# Antibody Fv substitutions at the THEM4 interface

The starting design is an antibody Fv modelled against a patch of loops, strands and helix on the acyl-coenzyme A thioesterase THEM4. Every structure and binding effect here is computed, not measured.

Target sequence: MEFLYDHMGFACGEQNPQGLHLKFETNGEKVWSTFTPKPEHQGYPGLMHGGLITTVMDEVMARCVNLLGFHGVTARMELRFREGIPIGETIKVEASIVNARKTIVDLEANTYLSNGKLAAEAKARFMVIGKIEEDKKFMNSNNGVKN

Starting design: VH: QVQLQQSGADLVRPGASVKLSCTASGFTNTNLFLHWVKQRPEQGLEWIGRIFLQIGVTKYAPKFQDKATLTADTSSNTAYLQLSSLTSEDTAVYYCGRLSDPDSWGQGTTLTVSS VL: DIVMTQSQKLMSTSVGDRVSITCKASQIIGRSVAWYQQKPGQSPKPLIYLASTRHTGVPDRFTGSGSGTDFTLTINNVQSDDLADYFCLQVFDQYHTFGAGTKLELK

Predicted starting complex, target first:
Amino acid sequence: MEFLYDHMGFACGEQNPQGLHLKFETNGEKVWSTFTPKPEHQGYPGLMHGGLITTVMDEVMARCVNLLGFHGVTARMELRFREGIPIGETIKVEASIVNARKTIVDLEANTYLSNGKLAAEAKARFMVIGKIEEDKKFMNSNNGVKN
Amino acid sequence: QVQLQQSGADLVRPGASVKLSCTASGFTNTNLFLHWVKQRPEQGLEWIGRIFLQIGVTKYAPKFQDKATLTADTSSNTAYLQLSSLTSEDTAVYYCGRLSDPDSWGQGTTLTVSS
Amino acid sequence: DIVMTQSQKLMSTSVGDRVSITCKASQIIGRSVAWYQQKPGQSPKPLIYLASTRHTGVPDRFTGSGSGTDFTLTINNVQSDDLADYFCLQVFDQYHTFGAGTKLELK
Repeated sequence: MEFLYDHMGFACGEQNPQGLHLKFETNGEKVWSTFTPKPEHQGYPGLMHGGLITTVMDEVMARCVNLLGFHGVTARMELRFREGIPIGETIKVEASIVNARKTIVDLEANTYLSNGKLAAEAKARFMVIGKIEEDKKFMNSNNGVKN
Repeated sequence: QVQLQQSGADLVRPGASVKLSCTASGFTNTNLFLHWVKQRPEQGLEWIGRIFLQIGVTKYAPKFQDKATLTADTSSNTAYLQLSSLTSEDTAVYYCGRLSDPDSWGQGTTLTVSS
Repeated sequence: DIVMTQSQKLMSTSVGDRVSITCKASQIIGRSVAWYQQKPGQSPKPLIYLASTRHTGVPDRFTGSGSGTDFTLTINNVQSDDLADYFCLQVFDQYHTFGAGTKLELK
């Protein structure tokens, strides 16, 4: 996987004790991740915080930019929340590339409950800020395999 | 929905170059990856590389870095595989396809390199 | 480079049998494996992605399993139409790699 991992990143950093520790999977065109919210991830009691849903979806969409060999930053994001996500519910997040231009990538993402019901959807625009190979030296020297 | 039509069989001499095509049709857009795969006679499949049609970004297997060039023409929804410095080792069927669900794969193009 | 090893080049079977085709990755790749079927003169047909998810239209007698380095395609109740070559494909990195293939033939 050519996905970019930061060792202290909140969403996917292996070394961040406060982090979500997301892992990503791909078929070469789309990116997936799963996440099971714990009690400390609540917003309204018993439900995953909407901001954390947003964080997970943003990160999975960012990994679609990695499929192009690039990394970028979120410039704009729009979300629609359809269902509350109970604490302990394993969700599946799916993202894909909608459109790409010179330095802009448009993406979409969907979050599904374990029963397949759509819980949230997002659209985002990312600005490309570099190629993964140019940054790989820094990331790989410090962000190797961790348990 | 997306259908991939590949160019016809080709017979070429060693040392020459060839350009194979793969045209997408249906209700297509250019936000897709097209993959190229080589299959020598009686052999398995080898992944050559892929291109994102919309902006032409490519990735190649290391074995094919100096052999293959992938390009795209978004106005015709066509991807191209150019093979250079042809040898008998390049005699194969070449497929273009998508890794998505639902999938789409072309019918293959037979290339014969013969003196 | 990630090498995908299919140790069995040829497997003989009978209609109605259960067969398992294995594939081993040279490093941990999670579930980033697909399985392809190919009949003579035809394009590759995808069966499985993400190690165990069937493509649309693939019969449920085809099942995929495994994670990490060891992956298996299982065909239950083999049909004559299932006699083909089978390839695993890693999609873990941007340099995808096929296994060498396993031919399934009728006894």

H: and L: mark the binder's heavy and light chains, and residues without a prefix belong to the target. Numbering runs sequentially along each chain.

H:F33, H:F52 and H:V57 cover a hydrophobic patch formed by L67, L68, F70 and I97, while H:N31 hydrogen bonds to the backbone of I97 and V98. CDR-H3 and the light chain meet the polar loop from E25 to E29, with salt bridges joining L:R31 to E25 and H:R98 to E29. Each design modifies the parent sequence, meaning the best one so far.

## Design 1: L:S32E

Our model suggests that L:S32E severely hinders recognition of the target. The serine only grazes T26, and the glutamate variant cannot be placed reliably. A longer, negative side chain may be hard to accommodate near E25. The parent sequence stays.

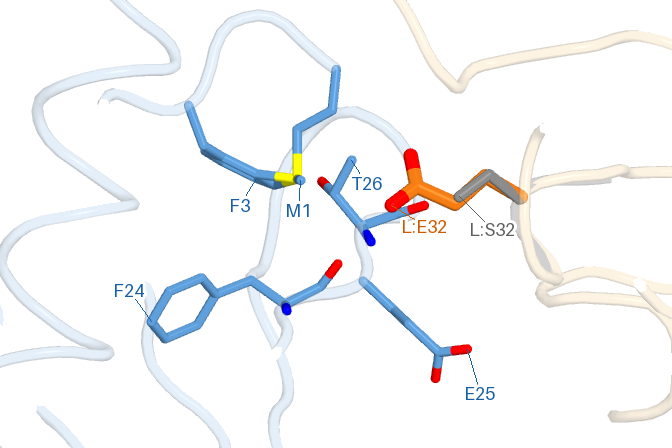
L:S32E overlaid on the parent pose near F24, E25 and T26, with the old side chain gray, the new one orange and target residues blue. The close-ups each come from a single predicted structure, whose polar contacts are dashed; the text follows the consensus of the predictions, so the two can differ.

## Design 2: H:L99H + L:Y49L + L:F92A

For H:L99H + L:Y49L + L:F92A, the predicted outcome is a loss of affinity. Backbone hydrogen bonds from H:99 to N27 and E29, and from L:92 to M1, disappear, as does the faint contact at L:49. L:R31 also loses its salt bridge and L:Q94 its bond to the N66 backbone. These polar losses probably add up, and the set is dropped.

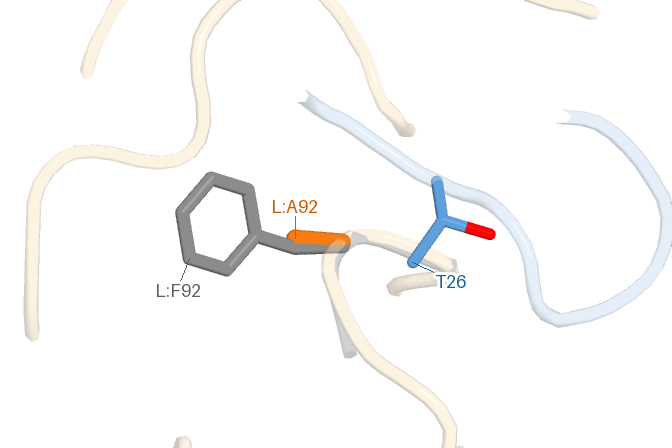
L:F92A beside T26, with the parent binder overlaid on the new pose.

## Design 3: H:L99Y

When you put H:L99Y into the binder, predicted affinity rises. The leucine engages N27 and E29 through its backbone, whereas the tyrosine lies against N27 and G28. A flat ring plausibly suits the backbone that a glycine leaves exposed. The light chain gains contacts with the same loop, including a hydrogen bond from L:S32 to the T26 backbone, although H:F33 leaves E29 and L:D93 leaves M1. H:L99Y is carried forward.

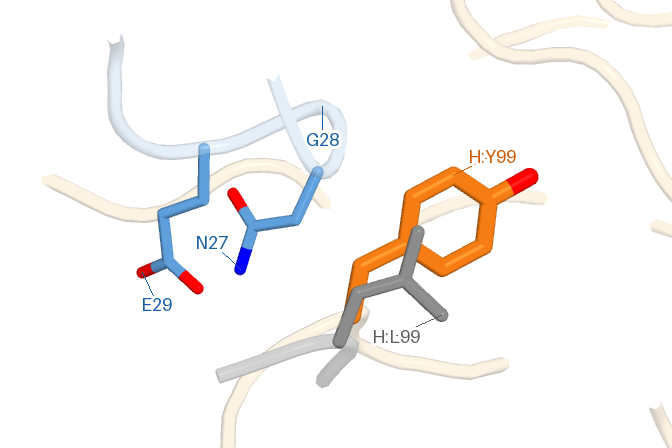
H:L99Y with N27, G28 and E29.

## Design 4: H:F33L

Modelling suggests that H:F33L greatly impairs recognition. Phenylalanine rests on L67, L68 and I97, but leucine contacts only E29. Hydrophobicity alone seems insufficient here without the ring's reach and breadth. H:F33 stays.

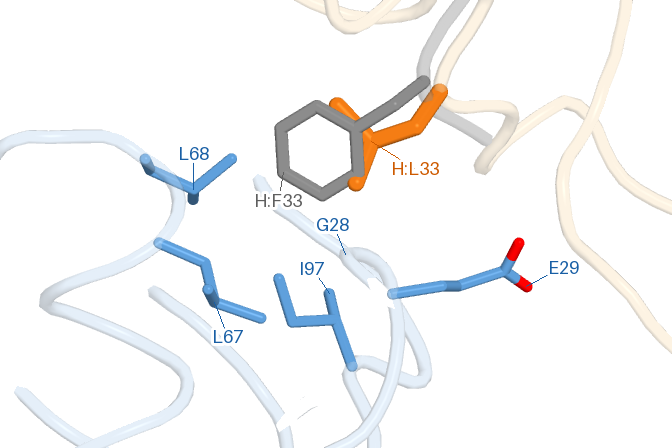
H:F33L with E29, L67, L68 and I97.

## Design 5: H:L32K + H:F33Y + H:R98K + L:L50I

For H:L32K + H:F33Y + H:R98K + L:L50I, the prediction is essentially unchanged affinity. In a shifted pose, H:Y33 gives up I97 but hydrogen bonds to the backbone of L67 and L68, and L:I50 adds contact with N27. H:K98 loses the E29 salt bridge, while H:32 remains peripheral. Gains and losses may cancel, and the parent sequence is retained.

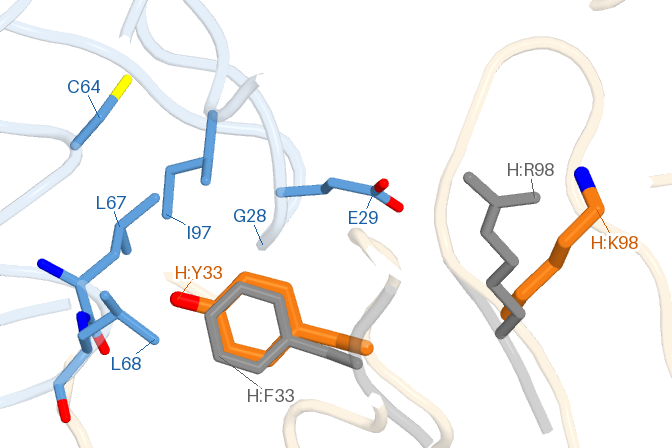
H:F33Y and H:R98K with E29, L67, L68 and I97.

## Design 6: H:R50H + L:S32G + L:L50H + L:Y95S

When you introduce H:R50H + L:S32G + L:L50H + L:Y95S, computed affinity falls sharply. The binder moves, and two hydrogen bonds to target backbone vanish: H:R50 to L67 and L:S32 to T26. Histidine has less reach than arginine, and glycine lacks serine's hydroxyl. A new bond from L:H50 to E25 apparently cannot compensate, and L:95 makes no stable contact in either form. None is kept.

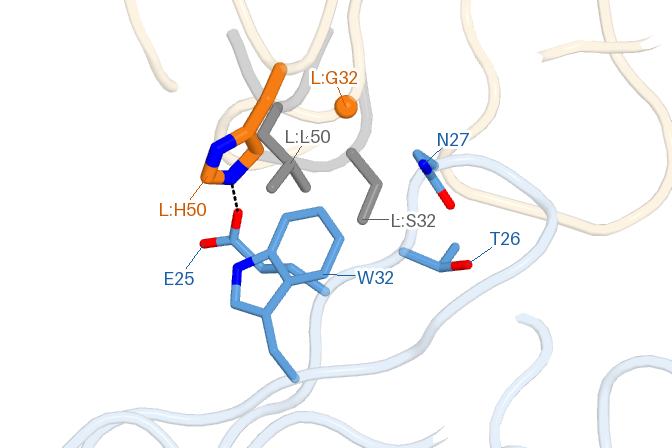
L:L50H and L:S32G with E25, T26, N27 and W32.

## Design 7: H:N31Y

Our model suggests that H:N31Y hinders recognition. Asparagine bonds to the backbone of I97 and V98, while tyrosine finds no lasting partner. A compact amide probably fits this strand better than a bulky ring. Despite added E29 contacts elsewhere, the parent sequence stands.

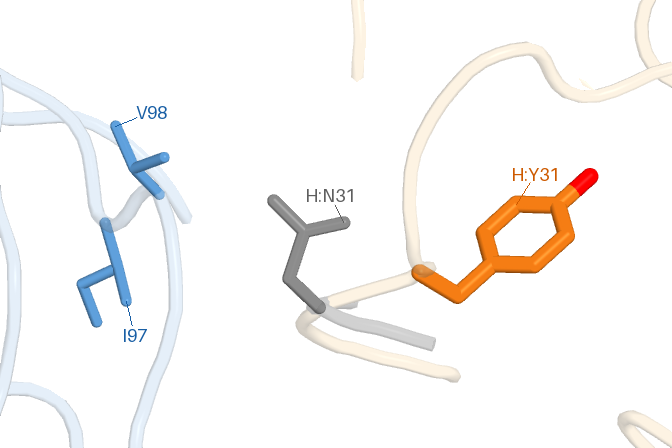
H:N31Y with I97 and V98.

## Design 8: H:L32F + L:V91S + L:Y95R

For H:L32F + L:V91S + L:Y95R, the predicted outcome is a gain of affinity. L:S91 keeps valine's contact with N27 and adds a hydrogen bond to the T26 backbone, a natural role for a small hydroxyl side chain. H:32 still only brushes E29, and L:95 remains unengaged. E29 gains a bond to the H:F33 backbone but loses its salt bridge with H:R98. The serine is a plausible contributor, though it is not tested alone. All three enter the parent sequence.

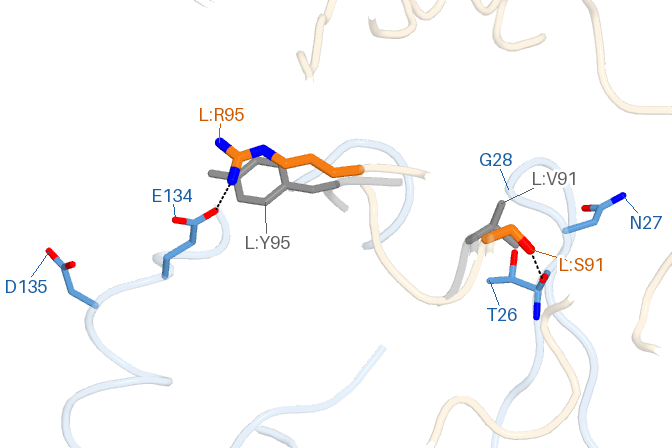
L:V91S and L:Y95R with T26, N27, E134 and D135.

## Design 9: H:Q54S + L:G30R + L:F92Y + L:Q94L

When you add H:Q54S + L:G30R + L:F92Y + L:Q94L, expected affinity rises. L:L94 settles against L67, replacing a loosely placed polar group with a hydrophobic contact. H:S54 gives up glutamine's bonds to N99 and the A100 backbone, but H:N31 takes over both while releasing I97, perhaps because serine leaves it room. L:R30 lies against K23 despite their like charges, and L:Y92 loses the M1 contact. Their individual shares are unresolved, and all four are carried forward.

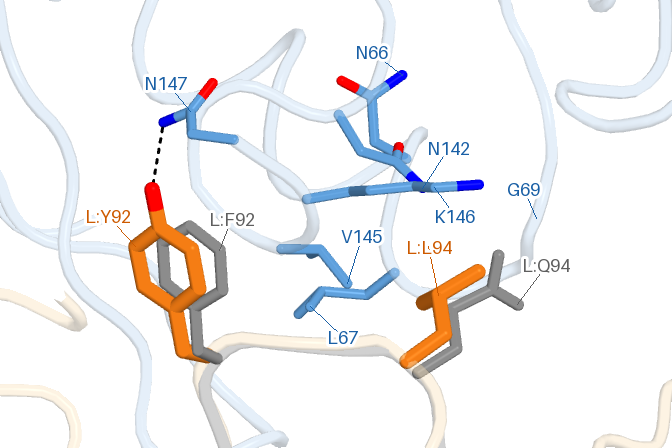
L:Q94L and L:F92Y with N66, L67, G69 and N142.

## Design 10: H:F33Y + H:Y99D + L:L50Y

The model indicates that H:F33Y + H:Y99D + L:L50Y strongly hinders recognition. The original residues touch the hydrophobic patch, N27 and W32 respectively, but the variant has no dependable pose to compare. Since H:F33Y is tolerated in design 5, suspicion falls on aspartate near the acidic E29 or extra bulk at L:50. The set is discarded.

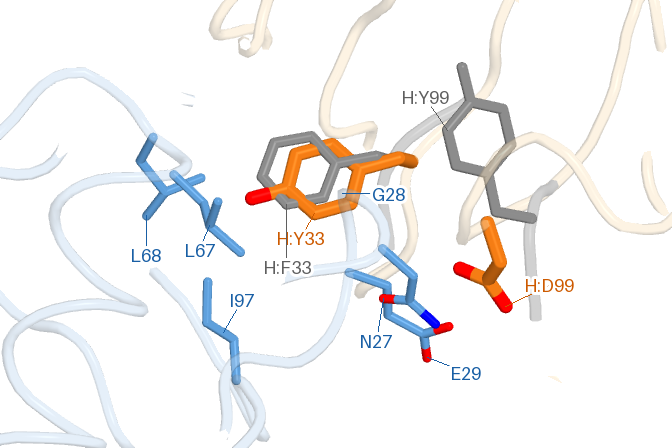
H:F33Y and H:Y99D with N27, E29, L67, L68 and I97.

## Design 11: L:T53N

For L:T53N, the prediction is no appreciable change in affinity. Neither side chain holds a target contact, so this polar swap probably lies outside the working interface. L:Y49 slips off W32 at little apparent cost. The parent sequence is unchanged.

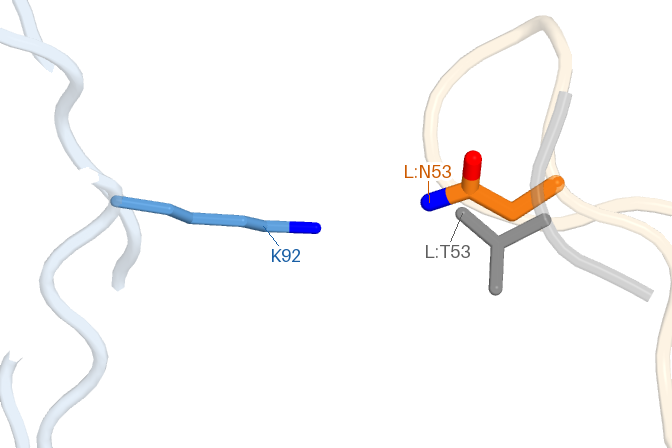
L:T53N with K92.

## Design 12: H:N31L + H:R50S + H:F52Y + H:I55T

When you put H:N31L + H:R50S + H:F52Y + H:I55T into the binder, predicted affinity drops steeply. H:L31 still touches V98 and N99, but its side chain cannot hydrogen bond, and H:S50 no longer reaches L67. H:Y52 loses A100, H:T55 loses F70 and R101, and in the altered pose H:F33 leaves I97 and E29. Both polar anchoring and hydrophobic cover appear to suffer, and none is adopted.

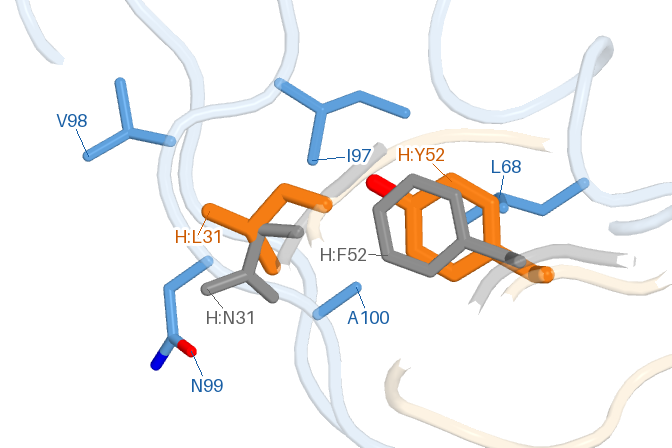
H:N31L and H:F52Y with L68 and I97 through A100.

## Design 13: H:V57I + H:R98K + L:R31I

Our model suggests that H:V57I + H:R98K + L:R31I hardly affects recognition. Isoleucine covers F70 as valine does. Two salt bridges go: L:R31 to E25, and H:R98 to E29, which is present again in the parent sequence. The backbones of L:I31, H:Y99 and H:S100 now bond to those glutamates, which may compensate. The substitutions are not retained.

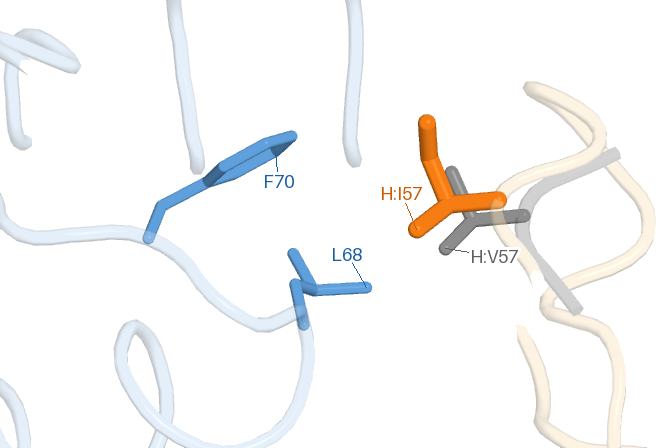
H:V57I with L68 and F70.

## Design 14: H:F33W + H:S100Y + L:S32R + L:Y92W

For H:F33W + H:S100Y + L:S32R + L:Y92W, the predicted outcome is a large loss of affinity. All four side chains grow, and two replace hydrogen-bonding serines, H:S100 at N27 and L:S32 at T26. Crowding is a reasonable guess, but no trustworthy pose emerges to confirm it. The parent sequence stays.

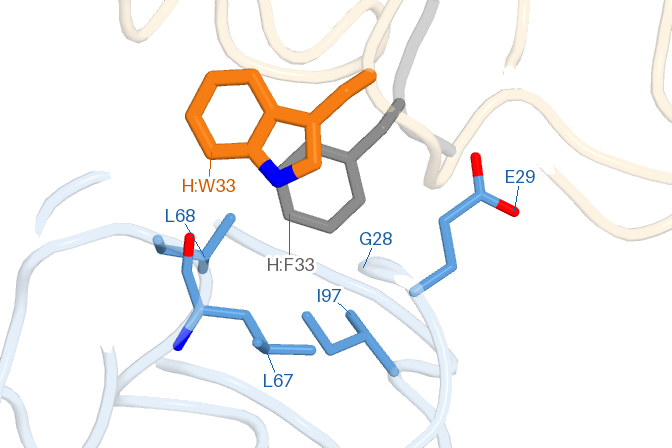
H:F33W with E29, L67, L68 and I97.

## Design 15: H:I55L + L:L50M + L:S91D + L:L94Y

When you introduce H:I55L + L:L50M + L:S91D + L:L94Y, modelled affinity falls a long way. L:D91 loses the T26 backbone bond and brings negative charge to an acidic loop, while L:Y94 leaves L67. L:M50 trades E25 and T26 for K92, and as the binder shifts, both H:L55 and H:V57 lose F70. The damage is probably shared, and the set is dropped.

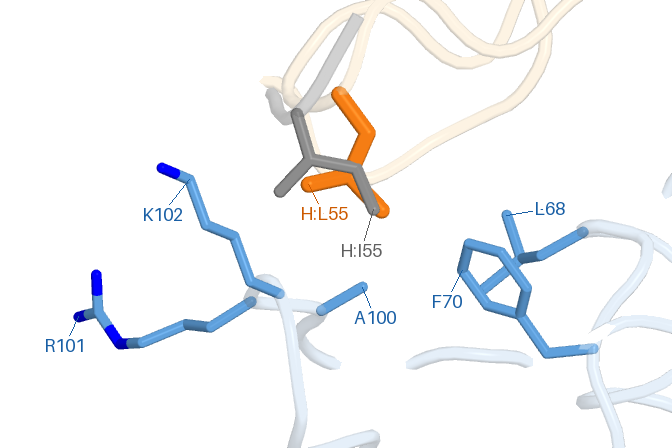
H:I55L with L68, F70, A100 and R101.

## The resulting sequence

Design 9 is the best overall, with a confidently modelled interface and much better predicted binding than the start. It carries H:L32F + H:Q54S + H:L99Y + L:G30R + L:V91S + L:F92Y + L:Q94L + L:Y95R.

Final design: VH: QVQLQQSGADLVRPGASVKLSCTASGFTNTNFFLHWVKQRPEQGLEWIGRIFLSIGVTKYAPKFQDKATLTADTSSNTAYLQLSSLTSEDTAVYYCGRYSDPDSWGQGTTLTVSS VL: DIVMTQSQKLMSTSVGDRVSITCKASQIIRRSVAWYQQKPGQSPKPLIYLASTRHTGVPDRFTGSGSGTDFTLTINNVQSDDLADYFCLQSYDLRHTFGAGTKLELK

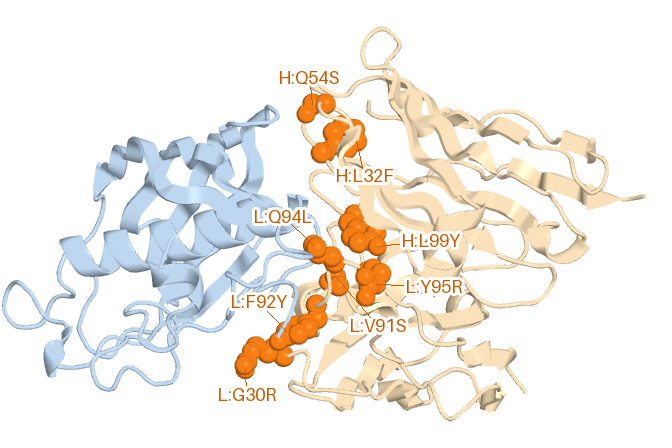
The final complex, with the target pale blue, the binder pale orange and side chains that differ from the start as orange spheres.

## What THEM4 wants from a binder

Over the hydrophobic patch, the predictions favor an aromatic ring at H:33, supported by H:F52 and aliphatic side chains at H:55, H:57 and L:94. Along the polar loop they favor tyrosine at H:99, with L:L50 spanning the loop and W32. Exposed target backbone is served by hydrogen-bonding residues: the compact H:N31, L:S32 and L:S91, and the longer H:R50. The evidence is most direct at H:31, H:33, H:99 and L:32, each of which is changed alone.

L:53 tolerates a polar swap, and the salt bridges to E25 and E29 appear replaceable when other contacts form. The predictions argue against shrinking H:33 to leucine, trading the H:31 amide for a bulky or nonpolar group, enlarging the serines that face the loop, or placing acidic side chains beside it.